# Changing a minibinder against human cadherin-related family member 3

The target is a cadherin domain of human cadherin-related family member 3.

Target sequence: DRPSYVFDVSERRPARTRVGQVRATDKDLPQSSLLYSISTGGASLQYPNVFWINPKTGELQLVTKVDCETTPIYILRIQATNNEDTSSVTVTVNILEENDEKPIC

Starting minibinder: SILEKFLIEIEKYIKNSKLSKVNKILLKLAIQRLKANIIIVKKEGKESKEEEIAENILWILETYNKQNGGVFDEIIYKLKKILGLA

In silico complex, binder last:
């Protein structure tokens, strides 16, 4: 229901934890018929083991630990498709340095 | 490699099984993730990460399996055998 999403994730977040919820177009499509995926072209090939989206629910999850100094921002394209229609949305995930007196990235 | 063995098994399973169109798409998404990881592992020489990546693939499949009434039990079992977990 939004053209883009922004989520903030602490670099101390454990693997296999929730990042946030993505929701595709709502009004005239049954949500149970939509399958979510992260686009595998372009930028998605750069970090194939970092994020996963639940195809049925649209819940984005962290698969591995992340590091602000290595990659402070991920930009993902997430697709939701049913029979013949596809919609997509851009999701930005900011990796935040833990607030513990360390310098920012 | 472990990742290549996973890829072979999943592709073979899709070809030989009577999965719904939706379930075949879900396995194909796993294949795409696996192929991308194989490329990165070889390019960056990170073969030590292969087991972790394989375990993450299993976690994804098991998570979806729970939501779909165990439809992927057979392929998950085969992949676990490759890892020595079954």
């Amino acid at each position: 229901d939004r053209p883009s999403y922004v989520f903030d994730v602490s670099e101390r977040r454990p693997a296999r934890t929730r990042v946030g919820q993505v929701r595709a177009t709502d009004k005239d499509l049954p949500q149970s018929s939509l399958l979510y995926s992260i686009s595998t072209g372009g930028a998605s090939l750069q970090y194939p083991n970092v994020f996963w989206i639940n195809p049925k629910t649209g819940e984005l999850q962290l698969v591995t630990k992340v590091d602000c100094e290595t990659t402070p921002i991920y930009i993902l394209r997430i697709q939701a498709t049913n029979n013949e229609d596809t919609s997509s949305v851009t999701v930005t995930v900011n990796i935040l340095e833990e607030n513990d007196e360390k310098p920012i990235c | 490699s472990i990742l290549e063995k996973f890829l072979i098994e999943i592709e073979k399973y899709i070809k030989n099984s009577k999965l719904s169109k939706v379930n075949k798409i879900l396995l194909k998404l796993a294949i795409q993730r696996l192929k991308a990881n194989i490329i990165i592992v070889k390019k960056e020489g990170k073969e030590s990460k292969e087991e972790e990546i394989a375990e993450n693939i299993l976690w994804i499949l098991e998570t979806y399996n729970k939501q779909n009434g165990g439809v992927f039990d057979e392929i998950i079992y085969k992949l676990k055998k490759i890892l020595g977990l079954a």

All structures and outcomes described here are computed predictions, and none has been measured in an experiment.

Step 1. Arg33Gln/Trp59Tyr scores below the starting design, which remains the parent sequence. On the binder's second helix, Gln33 keeps arginine's hydrogen bonds to the target backbone at Pro48 and Phe51 but loses contact with target Trp52. On the third helix, Tyr59 hydrogen bonds to target Gln61 and also leaves Trp52. Uncovering that aromatic ring may be the cost.

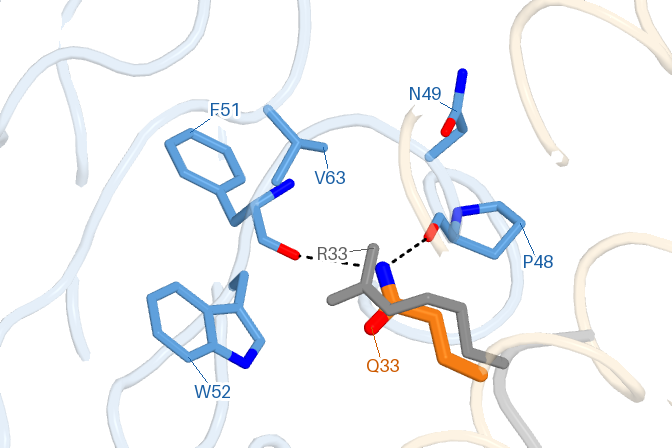
Arg33Gln near target Pro48, Phe51 and Trp52, with the old side chain gray, the new one orange and target residues blue. The close-ups each come from a single predicted structure, whose polar contacts are dashed; only those that persist from model to model count as bonds in the text.

Step 2. Leu29Phe/Ala36Arg/Asn37Ile leaves computed binding about level and is not kept. All three second-helix side chains reach further across the target: Phe29 to Ser37 and Pro55, Arg36 to Thr40, and Ile37 to Asn49. Binder Arg33 and Trp59 both lose contact with target Trp52, however, which may cancel the gains.

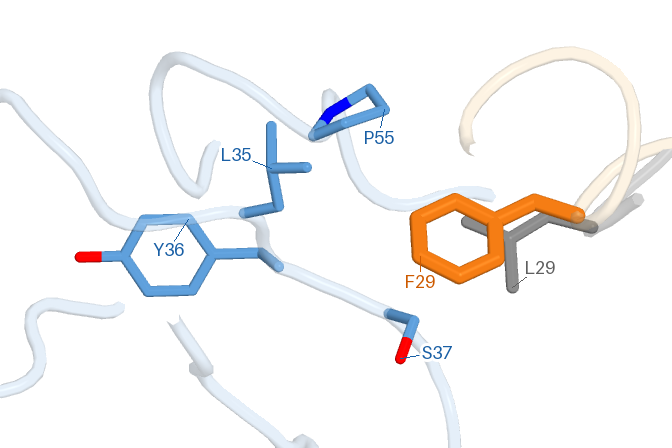
Leu29Phe beside target Leu35, Tyr36, Ser37 and Pro55.

Step 3. Ala36Arg/Ile40Val/Gln67Glu outperforms the parent sequence in silico and replaces it. Arg36 retains alanine's contact with target Pro48, reaches Thr40 and hydrogen bonds to the Ile38 backbone, while the smaller Val40 still meets Pro48. On the third helix, Glu67 turns a glancing contact with target Asn54 into a hydrogen bond. Either new bond could contribute.

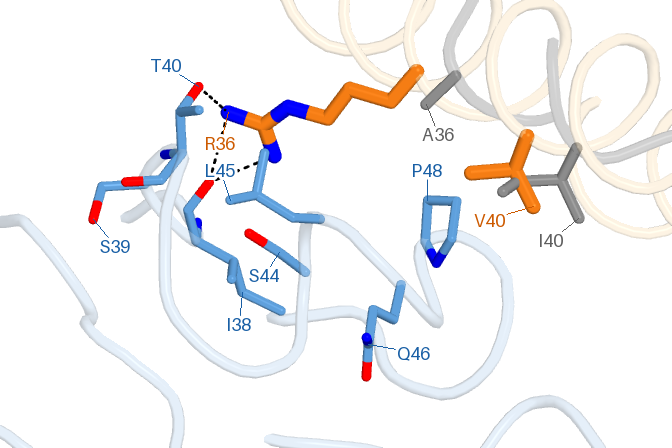
Ala36Arg/Ile40Val with target Ile38, Thr40, Leu45 and Pro48.

Step 4. Arg33Gln/Arg36Ser probably scores below the parent sequence, so both arginines stay. Gln33 still bonds to the target backbone, but Ser36 touches only target Pro48, giving up Ile38 and Thr40. Serine may simply be too short to do arginine's work.

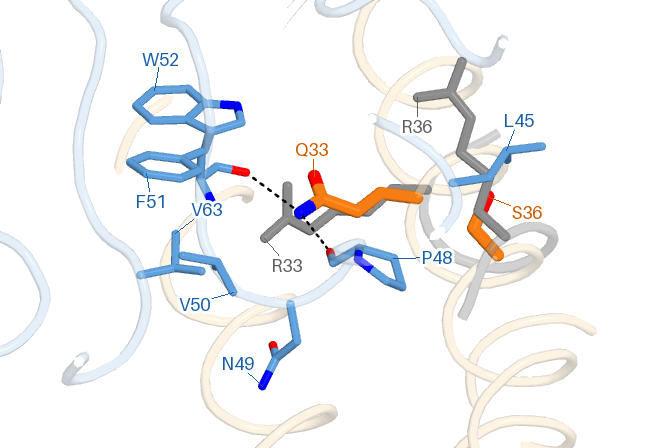
Arg33Gln/Arg36Ser near target Leu45, Pro48 and Phe51.

Step 5. With Arg33Gln/Arg36Lys/Thr63Ile, computed binding goes down. Gln33 bonds to the target backbone at Pro48 in place of Asn49 and Phe51. Lys36 lies against target Leu45 and Pro48 without the bond to Ile38, and Ile63, on the third helix, meets target Trp52 as threonine did. The lost backbone bonds are a plausible cause, though no change is tested alone.

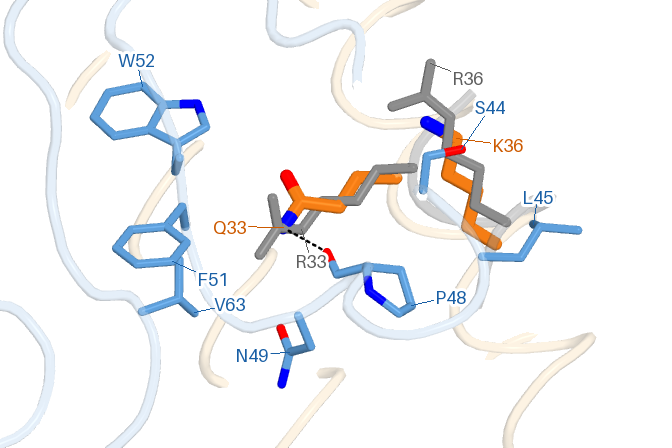
Arg33Gln/Arg36Lys with target Leu45, Pro48, Asn49 and Phe51.

Step 6. Ala30Ile/Arg33Lys is expected to give a weaker binder. Position 30 makes no lasting target contact with either side chain. Lys33 preserves the positive charge and bonds to the backbone of target Pro48 and Phe51, while binder Arg36 shifts from target Ile38 and Thr40 to Leu45. Lysine may be an imperfect substitute for arginine's branched hydrogen-bonding group, or the bulkier Ile30 may disturb its neighbours.

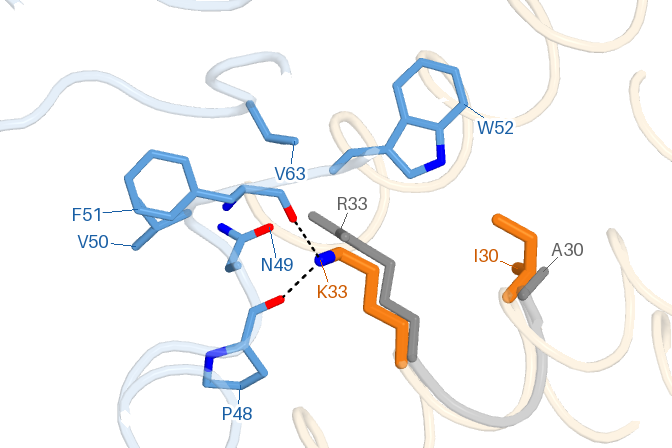
Ala30Ile/Arg33Lys near target Pro48, Asn49, Phe51 and Trp52.

Step 7. Leu29Phe/Asn37Ile scores on a par with the parent sequence, which stays. Phe29 extends leucine's contact with target Pro55 to Leu35 and Ser37. Ile37 rests against target Pro48 and Asn49, but its side chain cannot make asparagine's bond to the Pro48 backbone, and binder Arg36 loses its bond to target Ile38. Added surface contact may roughly balance lost hydrogen bonding.

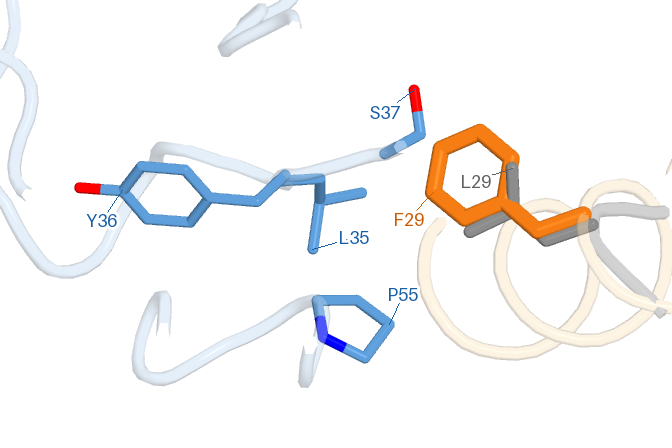
Leu29Phe with target Leu35, Ser37 and Pro55.

Step 8. Arg33Gln/Val40Gln/Trp59Tyr makes little difference to computed binding and is set aside. Gln33 bonds to the target backbone, and Tyr59 again trades target Trp52 for a bond to Gln61. Gln40 keeps valine's contact with target Pro48 and adds a bond to the Gln46 backbone. That may offset the pair that fared poorly in step 1, although the parent sequence also differs.

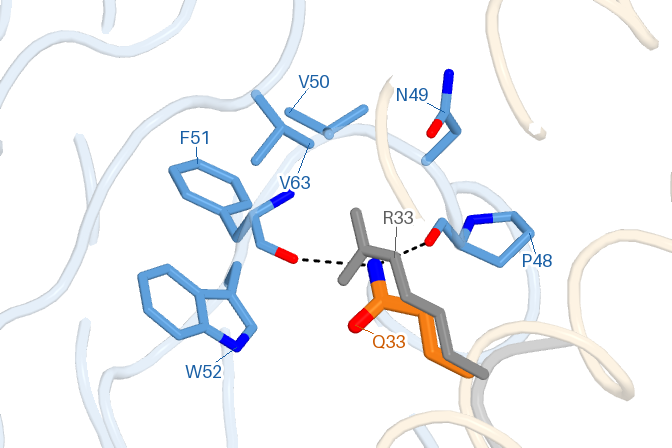
Arg33Gln beside target Pro48, Asn49, Phe51 and Trp52.

Step 9. The modelled interface deteriorates with Asn37Ser/Thr63Lys/Glu67Thr. Ser37 bonds to target Asn49 instead of Pro48, and Lys63 stays against target Trp52 while bonding to Gln61. The short Thr67 loses the bond to target Asn54 and only grazes Lys56. That loss, or the cost of partly burying a charge at position 63, could outweigh the new bonds.

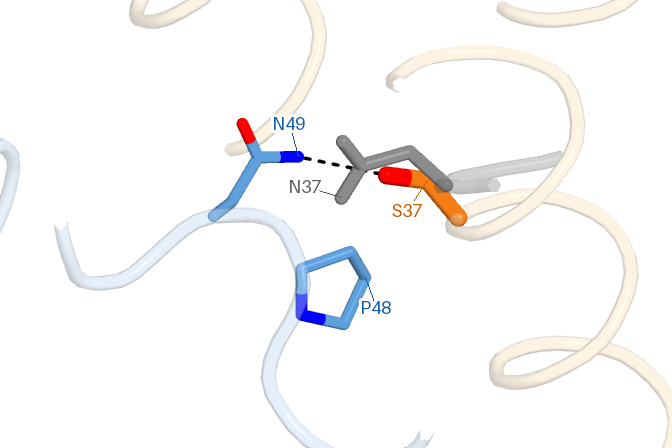
Asn37Ser beside target Pro48 and Asn49.

Step 10. Asn37Thr/Ser48Asp/Glu67Gln underperforms in silico. Thr37 gives up the backbone bond and most of the contact with target Pro48, which binder Arg36 also leaves. Gln67 still bonds to target Asn54, so that bond needs no charge, and binder position 48 stays off the interface. A looser fit around the target proline is one likely explanation.

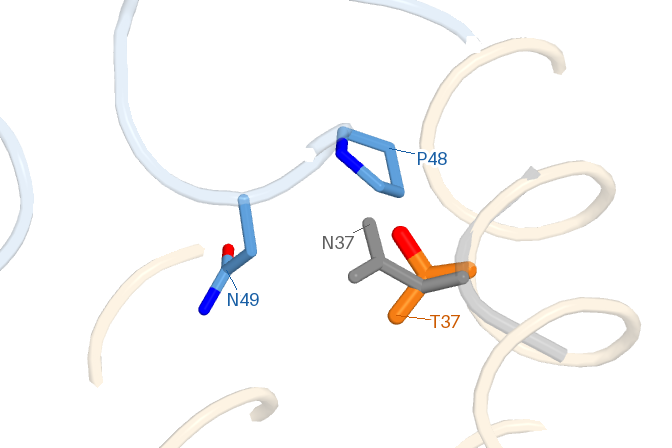
Asn37Thr with target Pro48 and Asn49.

Step 11. Glu44Lys/Thr63Ile scores far above the parent sequence and is carried forward. Lys44, at the end of the second helix, just brushes target Gln46, where glutamate had no stable contact. Ile63 meets target Trp52, as threonine did. The contacts hardly explain so large a gain. Isoleucine may suit the aromatic ring better, and the charge reversal may help at longer range, but Ile63 also appeared in the losing step 5 and neither change is isolated.

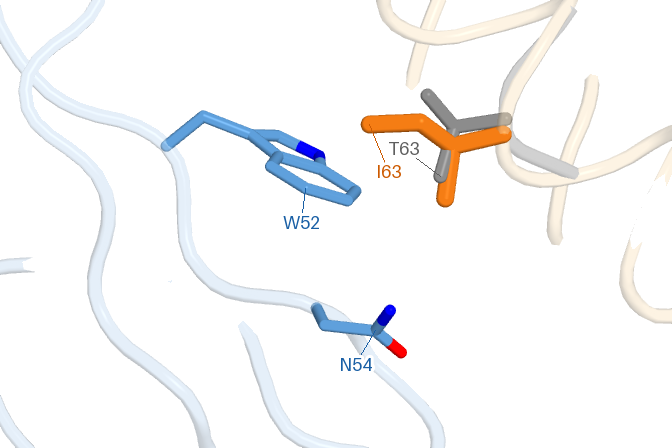
Thr63Ile beside target Trp52 and Asn54.

Step 12. Computed binding falls with Ala30Glu/Asn37Ile/Phe72Tyr. Ile37 adds target Asn49 to its Pro48 contact, and position 72, on the fourth helix, remains clear of the target. Glu30 brings a charge to the edge of target Trp52, while binder Arg33 loses its bond to the target Phe51 backbone. A carboxylate may be poorly suited to this largely nonpolar patch.

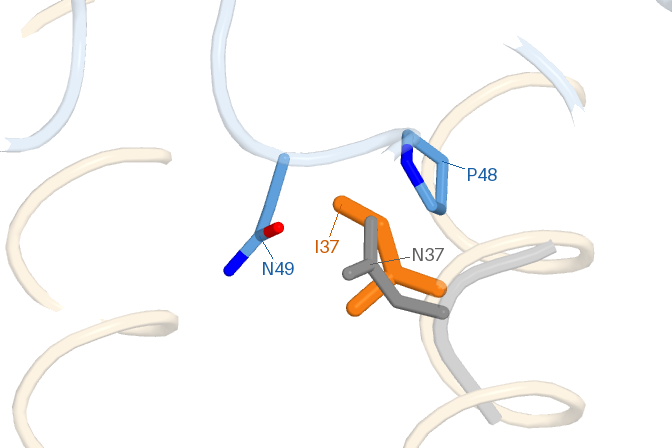
Asn37Ile near target Pro48 and Asn49.

Step 13. Leu26Ile/Ala30Glu/Ser48Asp scores below the parent sequence. Ile26, on the second helix, keeps leucine's contact with target Pro55, and binder Asp48 finds no target partner. Glu30 now hydrogen bonds to target Trp52, but binder Trp59 and Tyr64 both come away from that ring. The polar bond seems a poor exchange for aromatic cover.

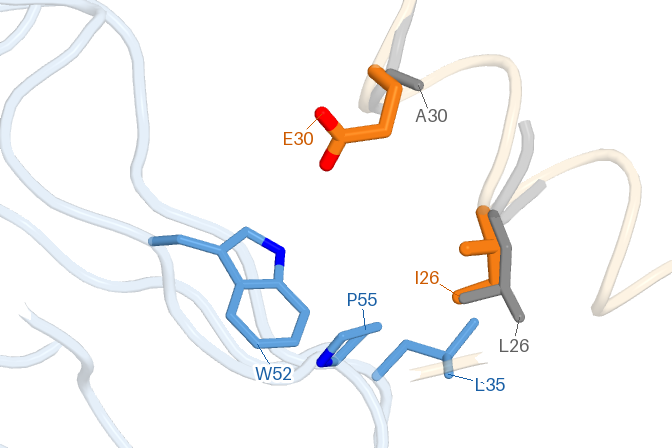
Leu26Ile/Ala30Glu with target Leu35, Trp52 and Pro55.

Step 14. Leu29Phe/Gly45Lys scores much the same as the parent sequence and is not adopted. Phe29 again spreads from target Pro55 to Leu35 and Ser37, while Lys45, in a binder loop, makes no more contact than glycine did. As in steps 2 and 7, a wider footprint does not guarantee stronger predicted binding.

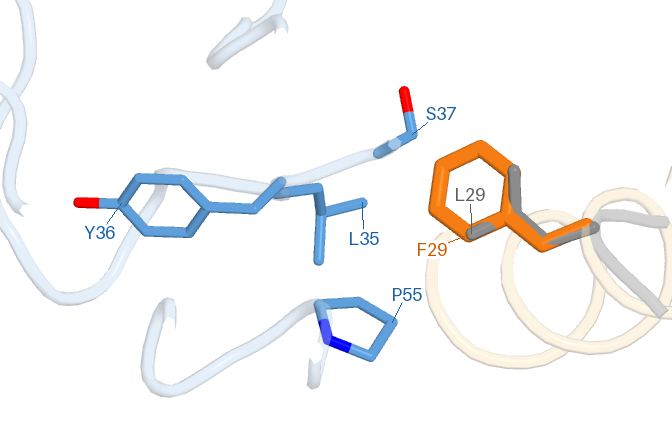
Leu29Phe near target Leu35, Tyr36, Ser37 and Pro55.

Step 15. Val40Ile/Lys44Asn/Ile60Gln is expected to make a far weaker binder. Ile40 still meets target Pro48, and Asn44 loses lysine's light touch on target Gln46. On the third helix, Gln60 stays against target Trp52 but puts a polar amide where a hydrocarbon was. Burying that amide may be costly, as may removing the lysine gained in step 11.

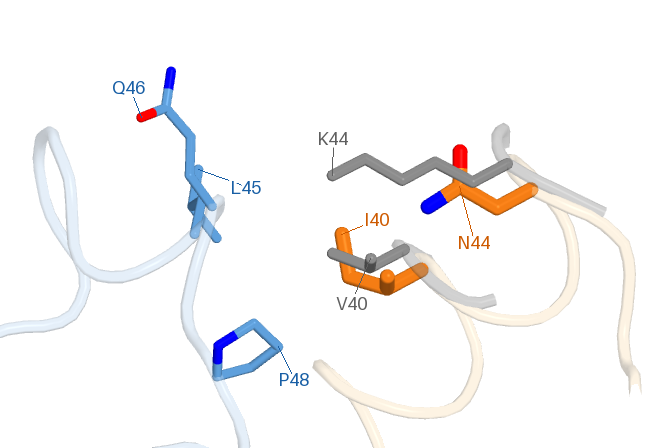
Val40Ile/Lys44Asn beside target Leu45, Gln46 and Pro48.

Step 16. With Asn37Tyr/Asn56Asp, the modelled interface deteriorates sharply. Tyr37 moves from target Pro48 to Asn49, bonding to its backbone, and binder Arg36 also loses Pro48. Asp56, on the third helix, forms a salt bridge with target Arg16 but drops asparagine's bond to Asn49. The bulky tyrosine may crowd the target loop, or the salt bridge may not repay the cost of stripping water from aspartate.

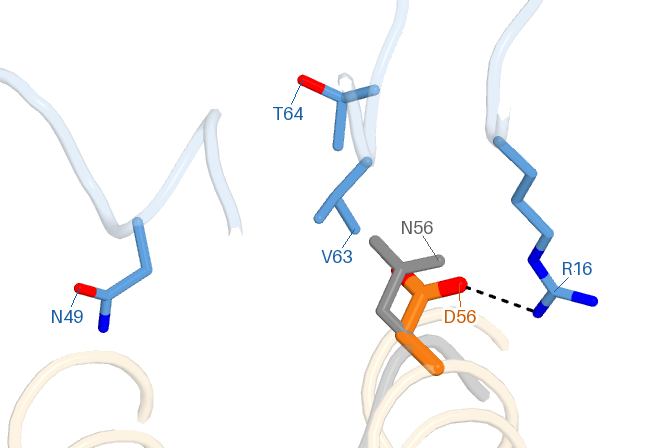
Asn56Asp with target Arg16, Asn49, Val63 and Thr64.

Step 17. Computed binding goes up with Leu26Ile/Leu29Phe/Asn37Ile, and all three changes are kept. Ile26 holds target Pro55, Phe29 spans target Leu35, Ser37 and Pro55, and Ile37 covers target Pro48 and Asn49. Binder Arg33 and Arg36 gain bonds to the target backbone at Pro48 and Leu45, respectively. Since Phe29 and Ile37 together were neutral in step 7, the gain may depend on Ile26 or on the changes from step 11.

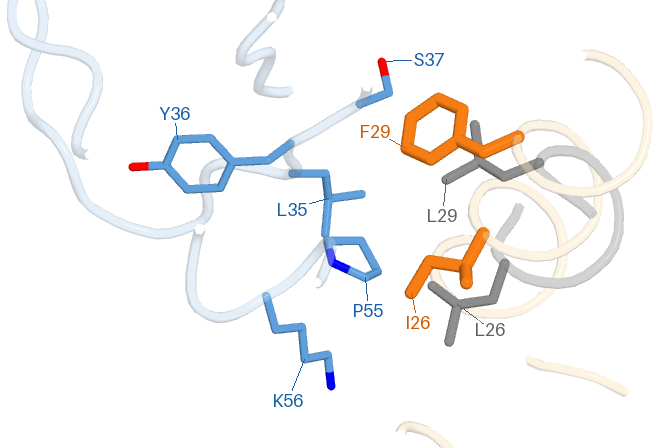
Leu26Ile/Leu29Phe beside target Leu35, Ser37, Pro55 and Lys56.

The best design carries Leu26Ile/Leu29Phe/Ala36Arg/Asn37Ile/Ile40Val/Glu44Lys/Thr63Ile/Gln67Glu. It scores far above the starting design, and its interface is predicted with confidence.

Final sequence: SILEKFLIEIEKYIKNSKLSKVNKIILKFAIQRLKRIIIVVKKKGKESKEEEIAENILWILEIYNKENGGVFDEIIYKLKKILGLA

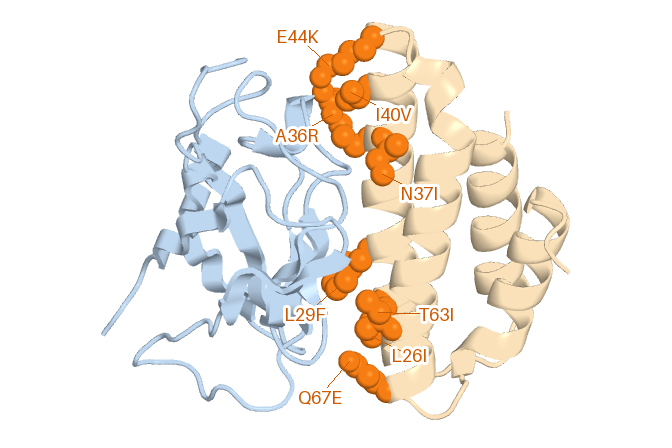
The final complex, with the target pale blue, the binder pale orange and side chains that differ from the start as orange spheres.

Against this target, the predictions favor nonpolar cover on three patches: binder Ile60 and Ile63 on target Trp52, binder Ile37 and Val40 on target Pro48, and binder Ile26 and Phe29 on the target surface around Pro55 and Leu35. They also favor long, basic side chains at binder positions 33, 36 and 44, which donate hydrogen bonds to the target backbone between Leu45 and Phe51. Binder Asn56 and Trp59 engage target Arg16 and Val63, and binder Glu67 bonds to target Asn54.

The predictions generally disfavor designs that replace binder Arg33 or Arg36, enlarge Ala30 or uncover target Trp52. The steepest computed losses come with sets containing a polar Gln60, or a bulky Tyr37 with a charged Asp56. Because every step combines changes, these preferences are best read as belonging to combinations of residues.